# Side-chain replacements in a minibinder against a Pseudoalteromonas choloylglycine hydrolase/NAAA domain protein

Target, a choloylglycine hydrolase/NAAA C-terminal domain-containing protein from Pseudoalteromonas (possibly a single domain of it): MCTNFVITAIDLDTQKSNSNSSINAVIVGRTMEFGEQSVADGQIVILPKGDQPYSYGSTNAHHQYDIVGVNIKDDKAPVLANCLSDGMNEQGLTCGSLWLPGSEYITSSNFKENGIPVYLFNNWVLGNFSSTEKVKQAITSGDYHFYEVDGYPLPLHFPITDSAGKSIVVEFTSSDGLPSVYDNHVGVLTNAPTFPEQLANLNHMARLHKFSPYNPSQVQCPILSPQGEGYGLSGLPGDPIPASRFVKTAVLKQFATDAQAGYHIKTAKDAKTLAYHLINSVDLAKGVTRYGDAQSSTGSDYTQWIVVKDLTHGEYQIRKYDSPIPYTISFDAIKQQNFTQAQYIDVPNNIEALPLITSE

Starting minibinder, 76 residues: RDFAEEIKRSDGAFLFFMRFFLREVAYRTPGPLGEDFRRLLERANEGNPEAREEFEKAVERFPEEYRRAYRKYLRR

Predicted complex (target, then binder):
């Protein structure tokens, strides 16, 4: 299971009848939920621009941009270490892989240079493009072939966002195995069902309010009275299924970014703060969603890690399940290191909170 | 080397991708058959190289709904 969302920090000129806005920052948050019985744990990977240790079709990959992201770590499958599950490049483009049951790909792999294995889809996007519009043009051109290896299924769909605040979704839900590209005006993606079906479900929830309407005339009882705020969100899904997380994230993000009501996000700092609140609202602890039944279940899906990306300032933050604080990787720090080959960095986990009062 | 060829030569990569189906089968199949599938899942999670052959043999014992879904991925 996974949740991905976009927050745009904007500055509105409220003195004009036709508001002008400028984007101060674009922040993307992403959660990664995977099972306890799975060993797919992520490292930070830094892929310097230039030649890569993998290929697109029969041609070695050559990238135009530095990349930071999270890999698929499995010591029994070292070939996966270069496969990004999430990442961003130095140009402020981000791409991730979210589980989508029923994704279908072509299986031919005999391409010269335009054959993109779906396991390297994020790598291809981040290594070769600087904007969502150019990615959309490349995918819809018919010049590139996105394939799976037969017997190695990985049904995914892909949210892509740039530093101009443009977001798209790429899905492989046609029976011919060819991609569909959707403009993502909501700025949210989870898992199943397909993105158009998620939008249809969100539209069903359009009755939710940021105010707490109360109408005692519906119930003729003198002791009934308002009991606080939040009644306008009554009926917001609280369960962790993908469609419910999509609705929850979309509604909470919309209400917390309502610039015309005075709740607009102006700065990268405030957008990152909101991103962590939204991440926490969809966080899955161990044991909450279990496999099987009472007689056979010993495992659950849980939020293994989360990332918060500042596309404008070139910053990638990651937090593991047992850590109360994130780690930050900046492209400024990456450039200072002058890496000439891929770097694989374990992210500390099982970290204690910082003391407020020290004994020293 | 072609990425498709690298993936095909990795038993660990095969087991990584198949664990989703094996997990669903193991925890949704009751009785001794489900116990056998749970043991196979444990061997796959440990990266036991024999687990690939065992999984491929076990496909015929999957509940019909999972066998149809699994064979869809293999028929390509």
């Amino acid at each position: 299971m996974c949740t991905n969302f976009v927050i745009t920090a904007i500055d509105l000129d409220t003195q004009k009848s036709n508001s002008n806005s400028s984007i101060n920052a674009v922040i993307v948050g992403r959660t990664m939920e995977f099972g306890e019985q799975s060993v797919a744990d992520g490292q930070i990977v830094i892929l310097p621009k230039g030649d890569q240790p993998y290929s697109y079709g029969s041609t070695n990959a050559h990238h135009q941009y530095d990349i930071v992201g999270v890999n698929i770590k499995d010591d029994k499958a070292p070939v996966l270490a270069n496969c990004l599950s999430d990442g961003m490049n130095e140009q402020g483009l981000t791409c991730g892989s979210l589980w989508l049951p029923g994704s279908e790909y072509i299986t031919s792999s005999n391409f010269k240079e335009n054959g993109i294995p779906v396991y390297l889809f994020n790598n291809w996007v981040l290594g070769n493009f600087s904007s969502t519009e150019k990615v959309k043009q490349a995918i819809t051109s018919g010049d590139y072939h996105f394939y799976e290896v037969d017997g190695y299924p990985l049904p995914l769909h892909f949210p892509i966002t740039d530093s101009a605040g443009k977001s798209i979704v790429v899905e492989f839900t046609s029976s011919d195995g060819l991609p569909s590209v959707y403009d993502n005006h909501v700025g949210v993606l989870t898992n199943a069902p397909t993105f158009p079906e998620q939008l249809a479900n969100l539209n069903h929830m359009a009755r939710l309010h940021k105010f707490s309407p109360y109408n005692p005339s519906q119930v003729q009882c003198p002791i009934l009275s308002p009991q606080g705020e939040g009644y306008g969100l009554s009926g917001l899904p609280g369960d962790p299924i993908p469609a419910s997380r999509f609705v929850k994230t979309a509604v909470l993000k919309q209400f917390a970014t309502d610039a015309q009501a005075g709740y607009h996000i102006k700065t990268a700092k405030d957008a990152k703060t909101l991103a962590y609140h939204l991440i926490n609202s969809v966080d899955l602890a161990k044991g909450v969603t279990r496999y099987g039944d009472a007689q056979s279940s010993t495992g659950s899906d849980y939020t293994q890690w989360i990332v918060v990306k500042d596309l404008t300032h070139g910053e990638y933050q990651i937090r593991k399940y047992d850590s109360p604080i994130p780690y930050t990787i900046s492209f400024d720090a990456i450039k200072q290191q002058n890496f000439t080959q891929a770097q694989y960095i374990d992210v500390p986990n099982n970290i204690e909170a910082l003391p407020l009062i020290t004994s020293e | 080397r072609d990425f498709a060829e690298e993936i095909k030569r990795s038993d660990g990569a095969f087991l990584f991708f198949m664990r989703f189906f094996l997990r669903e089968v193991a925890y949704r199949t009751p009785g001794p058959l489900g116990e056998d599938f749970r043991r196979l899942l444990e061997r796959a999670n440990e990266g036991n190289p024999e687990a690939r052959e065992e999984f491929e043999k076990a496909v015929e014992r999957f509940p019909e709904e999972y066998r149809r879904a699994y064979r869809k991925y293999l028929r390509r």

The site consisted mostly of target loops. In the starting model, binder helices 1 and 2 lay against a hydrophobic patch that included target V79, L80, Y119, Y152 and P153. Helix 2 continued past target F34 and W99 toward the loop around Y291, and the binder's C-terminal tail reached target E104 and E148.

All structures and outcomes here came from structure prediction, and none was tested experimentally. Each variant was built on the best design so far, called the parent, and compared with it.

## Helix 2 and the chain ends

The first variant, F14Q+L74A, underperformed the starting design in silico and was dropped. In helix 2, Q14 still lay against target Y152, as F14 had, and position 74 in the tail only grazed the target either way. However, binder I7 and K8 lost their backbone hydrogen bonds to Y152, and binder F17 came off target P153. An aromatic ring may support this loop better than a polar amide, although the two replacements were not separated.

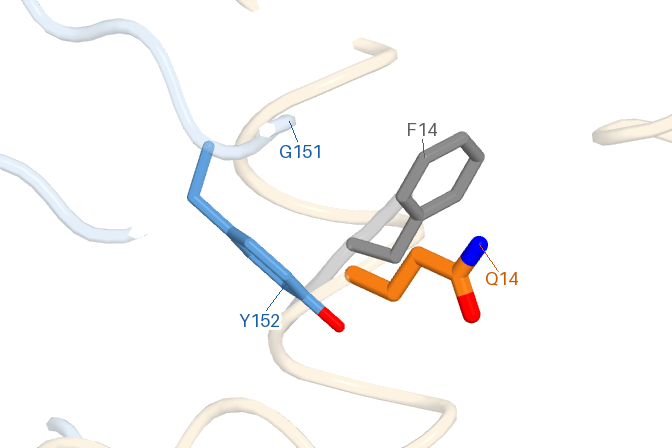
F14Q beside target G151 and Y152, with the old side chain in gray, the new one in orange and target residues in blue. These views use one predicted model apiece and draw its polar contacts as dashes; a bond that most other predictions lack is treated as absent in the text.

With R23H+Y73N, computed binding stayed about level, so the parent was retained. H23 in helix 2 kept the arginine's packing against target Y291, but lost both the hydrogen bond to it and the salt bridge to target D301. In helix 5, N73 touched target D150, where the tyrosine had rested on P153. The salt bridge apparently counted for little, unless the other replacement made up for it.

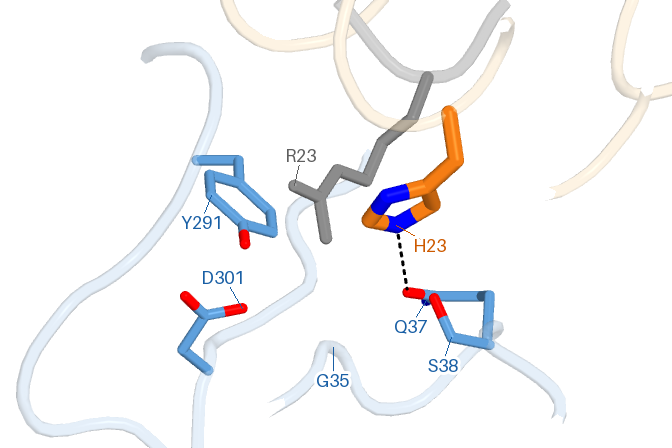
R23H among target Q37, S38, Y291 and D301.

D2L+F14M+R76M was predicted to bind more weakly. The variant could not be placed reliably, so only the old contacts offered clues. Binder D2 had hardly engaged the target, F14 had leaned on target Y152, and the terminal R76 had formed a salt bridge with target E148 and a hydrogen bond to the backbone of Y105. Methionine offers neither a ring nor a charge, so either of the last two replacements could have been costly.

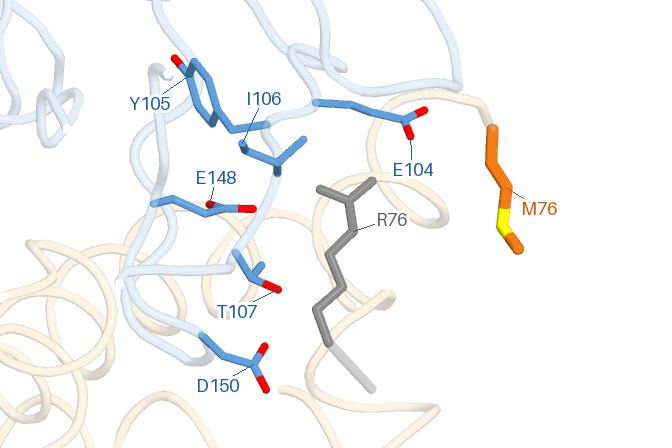
R76M laid onto the parent's pose, near target Y105, T107 and E148.

Computed binding went down sharply with F17Y+F20R, and the pose became uncertain. Both helix 2 phenylalanines had occupied hydrophobic surroundings: F17 among target L80, Y119, Y152, P153 and L154, and F20 against target F34 and W99. Burying a hydroxyl or a charge without a polar partner is expensive, which plausibly explained the drop, though not how it divided between the replacements.

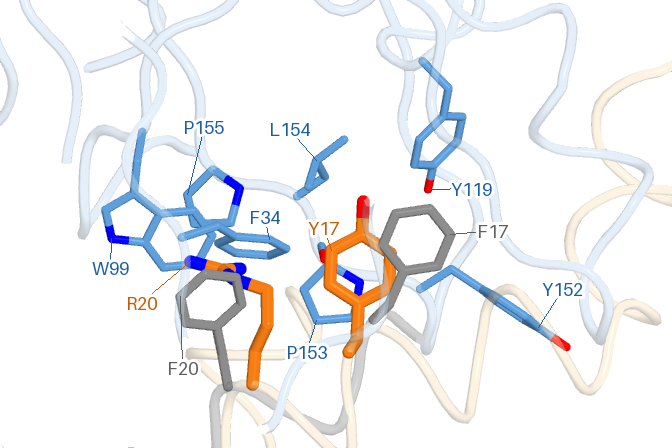
F17Y+F20R overlaid on the parent's pose, with target F34, W99, Y119 and Y152 to P155.

A13E+Y27T underperformed by a wide margin in silico, leaving no trustworthy pose. The small A13 of helix 2 had sat just off target A77, V79 and Y152, where a glutamate may have lacked room or access to water. Y27, in the loop after that helix, had spread across target Y291, G292, S296 and S297 and hydrogen bonded to T298. Threonine was probably too short to cover the same surface.

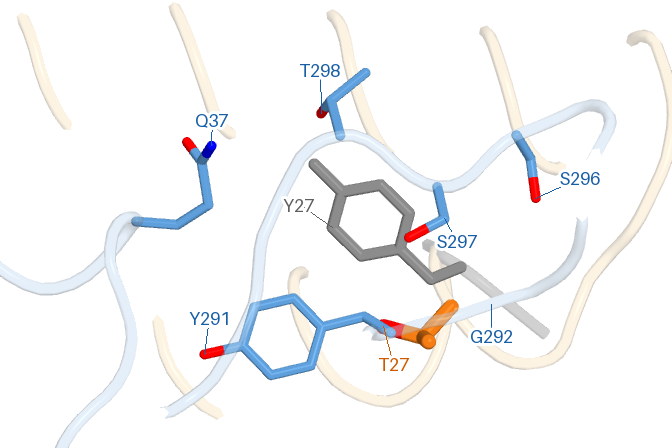
Y27T placed on the parent's pose, beside target Y291, G292 and S296 to T298.

## Around target F34 and W99, and the rim

F20L+R23N+R75K was predicted to bind about as tightly as the parent and was not adopted. L20 preserved the packing against target F34 and W99, suggesting that an aliphatic side chain could stand in for the ring. N23 only brushed target Q37 and Y291, another sign that the arginine's polar bonds were dispensable. In the tail, a marginal contact between R75 and target D150 gave way to no steady contact for the lysine.

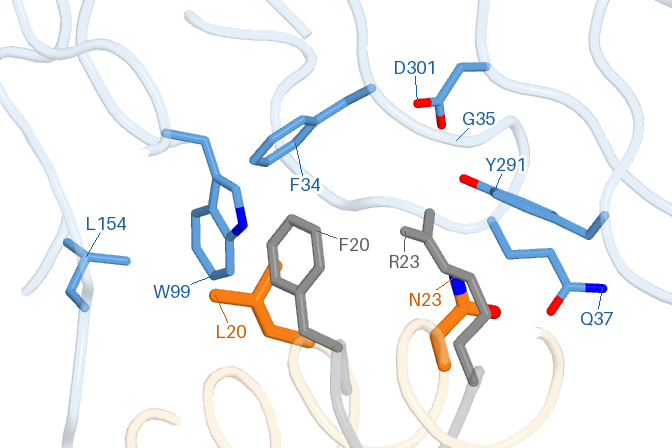
F20L and R23N with target F34, W99, Y291 and D301.

F20L+G47Y outperformed the starting design in silico and became the parent. Binder G47, in a loop, had only skimmed target K76, whereas the tyrosine packed against target D74 and K76 and hydrogen bonded to D74. L20 stayed on target F34, while binder Y73 picked up target W99. Since F20L had also appeared in a neutral variant, the tyrosine's added reach was the likelier source of the gain, but it was never tested alone.

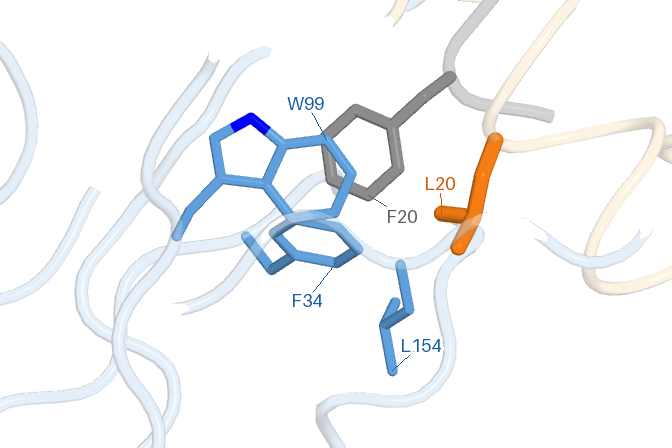
F20L next to target F34, W99 and L154.

Adding D2A+L41H made no appreciable difference to computed binding, and the parent stood. Position 2, at the binder's N-terminus, remained at the fringe near target G57, and position 41 in helix 3 made only glancing contact with target T298 before and after. Such peripheral positions probably had little to gain or lose.

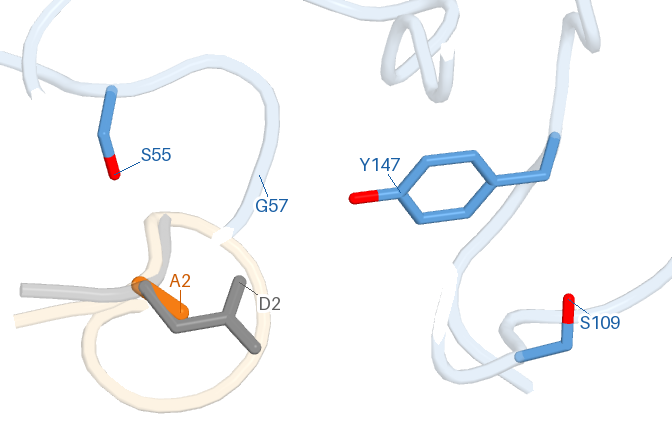
D2A near target S55, G57, S109 and Y147.

## The patch around target L80, Y119 and Y152

A13L+R52F was predicted to bind far more weakly, and its placement was unreliable. In helix 4, phenylalanine could not supply the hydrogen bond that R52 had made to target Y152. Leucine added bulk where A13 had lightly touched target V79 and Y152. Both a charged and a hydrophobic replacement of A13 had now accompanied large losses, hinting at a size limit, though each came with a second replacement.

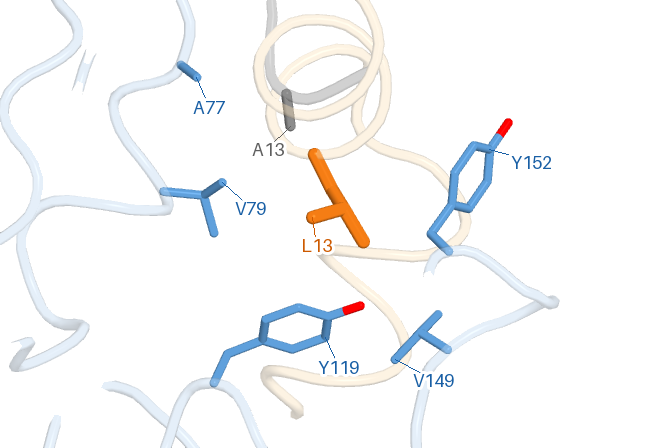
A13L among target A77, V79, Y119, V149 and Y152.

For I7V+F16G, computed binding went down steeply, with no dependable pose to inspect. I7 in helix 1 had contacted target V79, Y119 and Y152, and F16 in helix 2 had covered target V39, I72 and L80. Valine trimmed one carbon, while glycine removed an entire side chain and tends to destabilize helices. That made F16G the stronger suspect on chemical grounds.

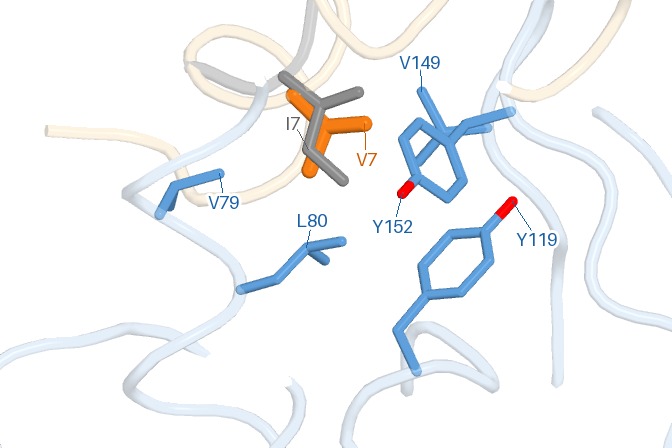
I7V facing target V79, L80, Y119, V149 and Y152.

I7L+Y73V was predicted to bind more tightly, and both replacements were carried forward. L7 kept target Y119 and Y152 but traded V79 for V149. In helix 5, Y73 had touched target W99, P153 and P155 and hydrogen bonded to the P153 backbone. The smaller V73 kept P155 and formed a backbone-to-backbone hydrogen bond with target G102.

Binder F17, F21 and E24 also gained packing against target L80, P153 and W99, respectively, so the pair may have let helix 2 settle more snugly. Binder R52 lost its hydrogen bond to Y152, which suggested that this bond was not essential.

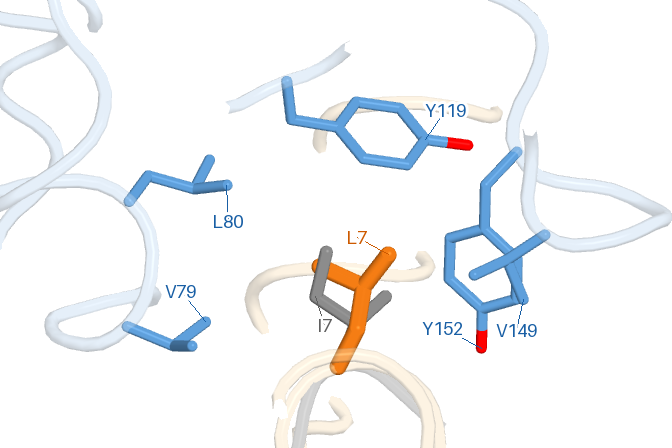
I7L with target V79, L80, Y119, V149 and Y152.

Against this new parent, F14W+R23H underperformed in silico. W14 still rested on target Y152, and H23 hydrogen bonded to target Y291, where R23 had packed against S38 and Y291. But the binder shifted: its F17 left target L80, its F21 left P153, and its Y27 lost a hydrogen bond to S296. R23H had been tolerated in an earlier background, so the bulky indole was the more likely cause.

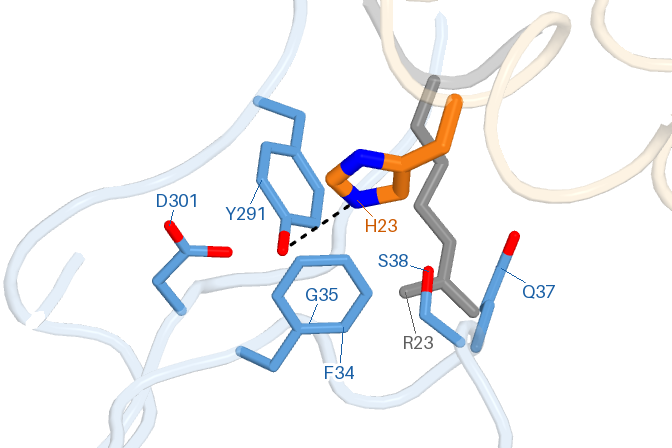
R23H surrounded by target F34, S38, Y291 and D301.

Computed binding went far down with D2M+F16I+F17I. M2 gained packing against target G57, but I16 gave up target A40 and I72, keeping L80 and meeting D74, and I17 no longer reached target L80 or L154. The pose moved, breaking binder R19's salt bridge to target D74 and binder Y27's hydrogen bonds to target S296. Hydrophobicity alone seemed insufficient here, as the shorter, β-branched isoleucines probably could not fill the space of the two rings.

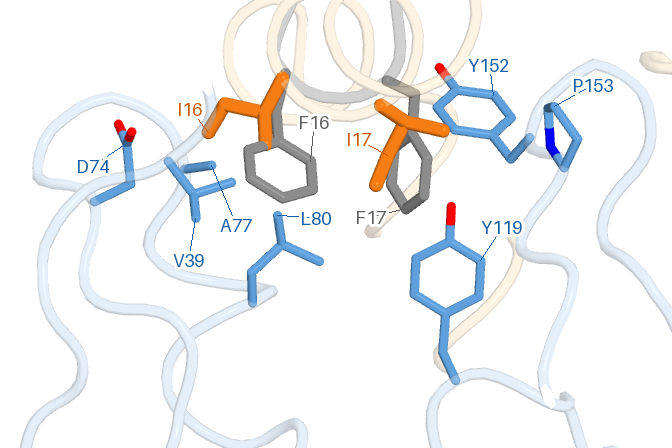
F16I and F17I against target V39, D74, L80, Y119, Y152 and P153.

## The binder's loops and the edges of the site

R1M+S10D+N45R sent computed binding up and became the parent. M1 kept the same backbone hydrogen bond to target S55 as R1. Between helices 1 and 2, S10 had scarcely met the target, but D10 packed against target A77, P78 and V79 and hydrogen bonded to the V79 backbone. P78 and V79 begin a short helix, and aspartate is well suited to capping the exposed backbone amides at such a spot. In helix 3, position 45 switched from target Q37 to T298. The cap was an attractive explanation, although no variant isolated it.

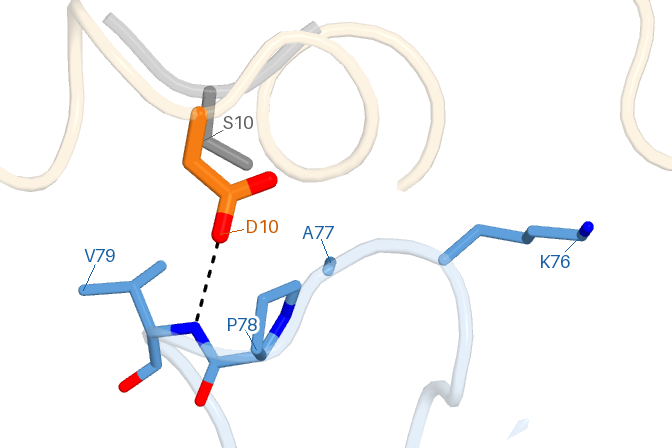
S10D beside target K76, A77, P78 and V79.

Y47S+L74F was predicted to bind more weakly and was discarded. S47 still touched target K76, though with a much smaller side chain. In the tail, L74 had contacted target S103 and P155, whereas F74 lay on W99, P153 and P155. Binder R76 gained contacts with target G102 and T173, while binder V73 came off P155. The contacts did not clearly explain the loss, which could have come from the missing tyrosine ring or the rearranged tail.

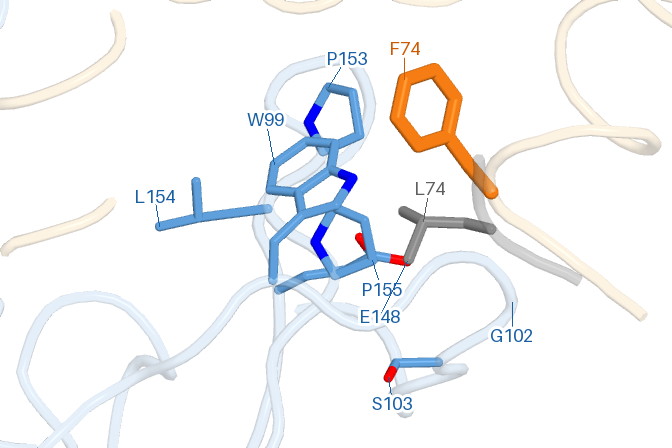
L74F near target W99, S103, P153 and P155.

## The whole interface

The best design carried R1M+I7L+S10D+F20L+N45R+G47Y+Y73V. It far outperformed the starting design in silico, and its interface was modelled with confidence.

Final sequence: MDFAEELKRDDGAFLFFMRLFLREVAYRTPGPLGEDFRRLLERAREYNPEAREEFEKAVERFPEEYRRAYRKVLRR

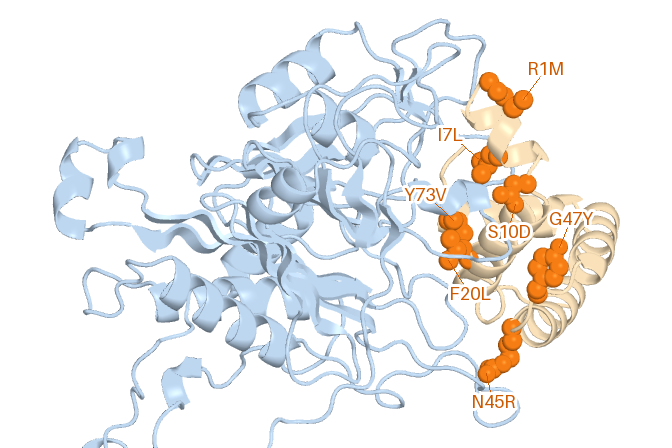
The final complex, with the target in pale blue, the binder in pale orange and the side chains that differ from the start as orange spheres.

The predictions favored a hydrophobic center in which binder F3, L7, F14, F16 and F17 covered the patch around target V79, L80, Y119 and Y152. Every variant that replaced phenylalanine at binder position 14, 16 or 17 lost ground, although replacements always came in combination and F3 was never varied. Leucine sufficed at 20, and positions 2 and 23 tolerated some change.

Around that center, the favored binder had aspartate at 10 for the target V79 backbone, tyrosine at 27 for the target loop around S296, tyrosine at 47 against target K76, and aliphatic residues at 73 and 74 beside target P155. The predictions argued against enlarging binder A13, shrinking its F16, Y27 or Y47, and putting polar or charged groups at its positions 17 and 20.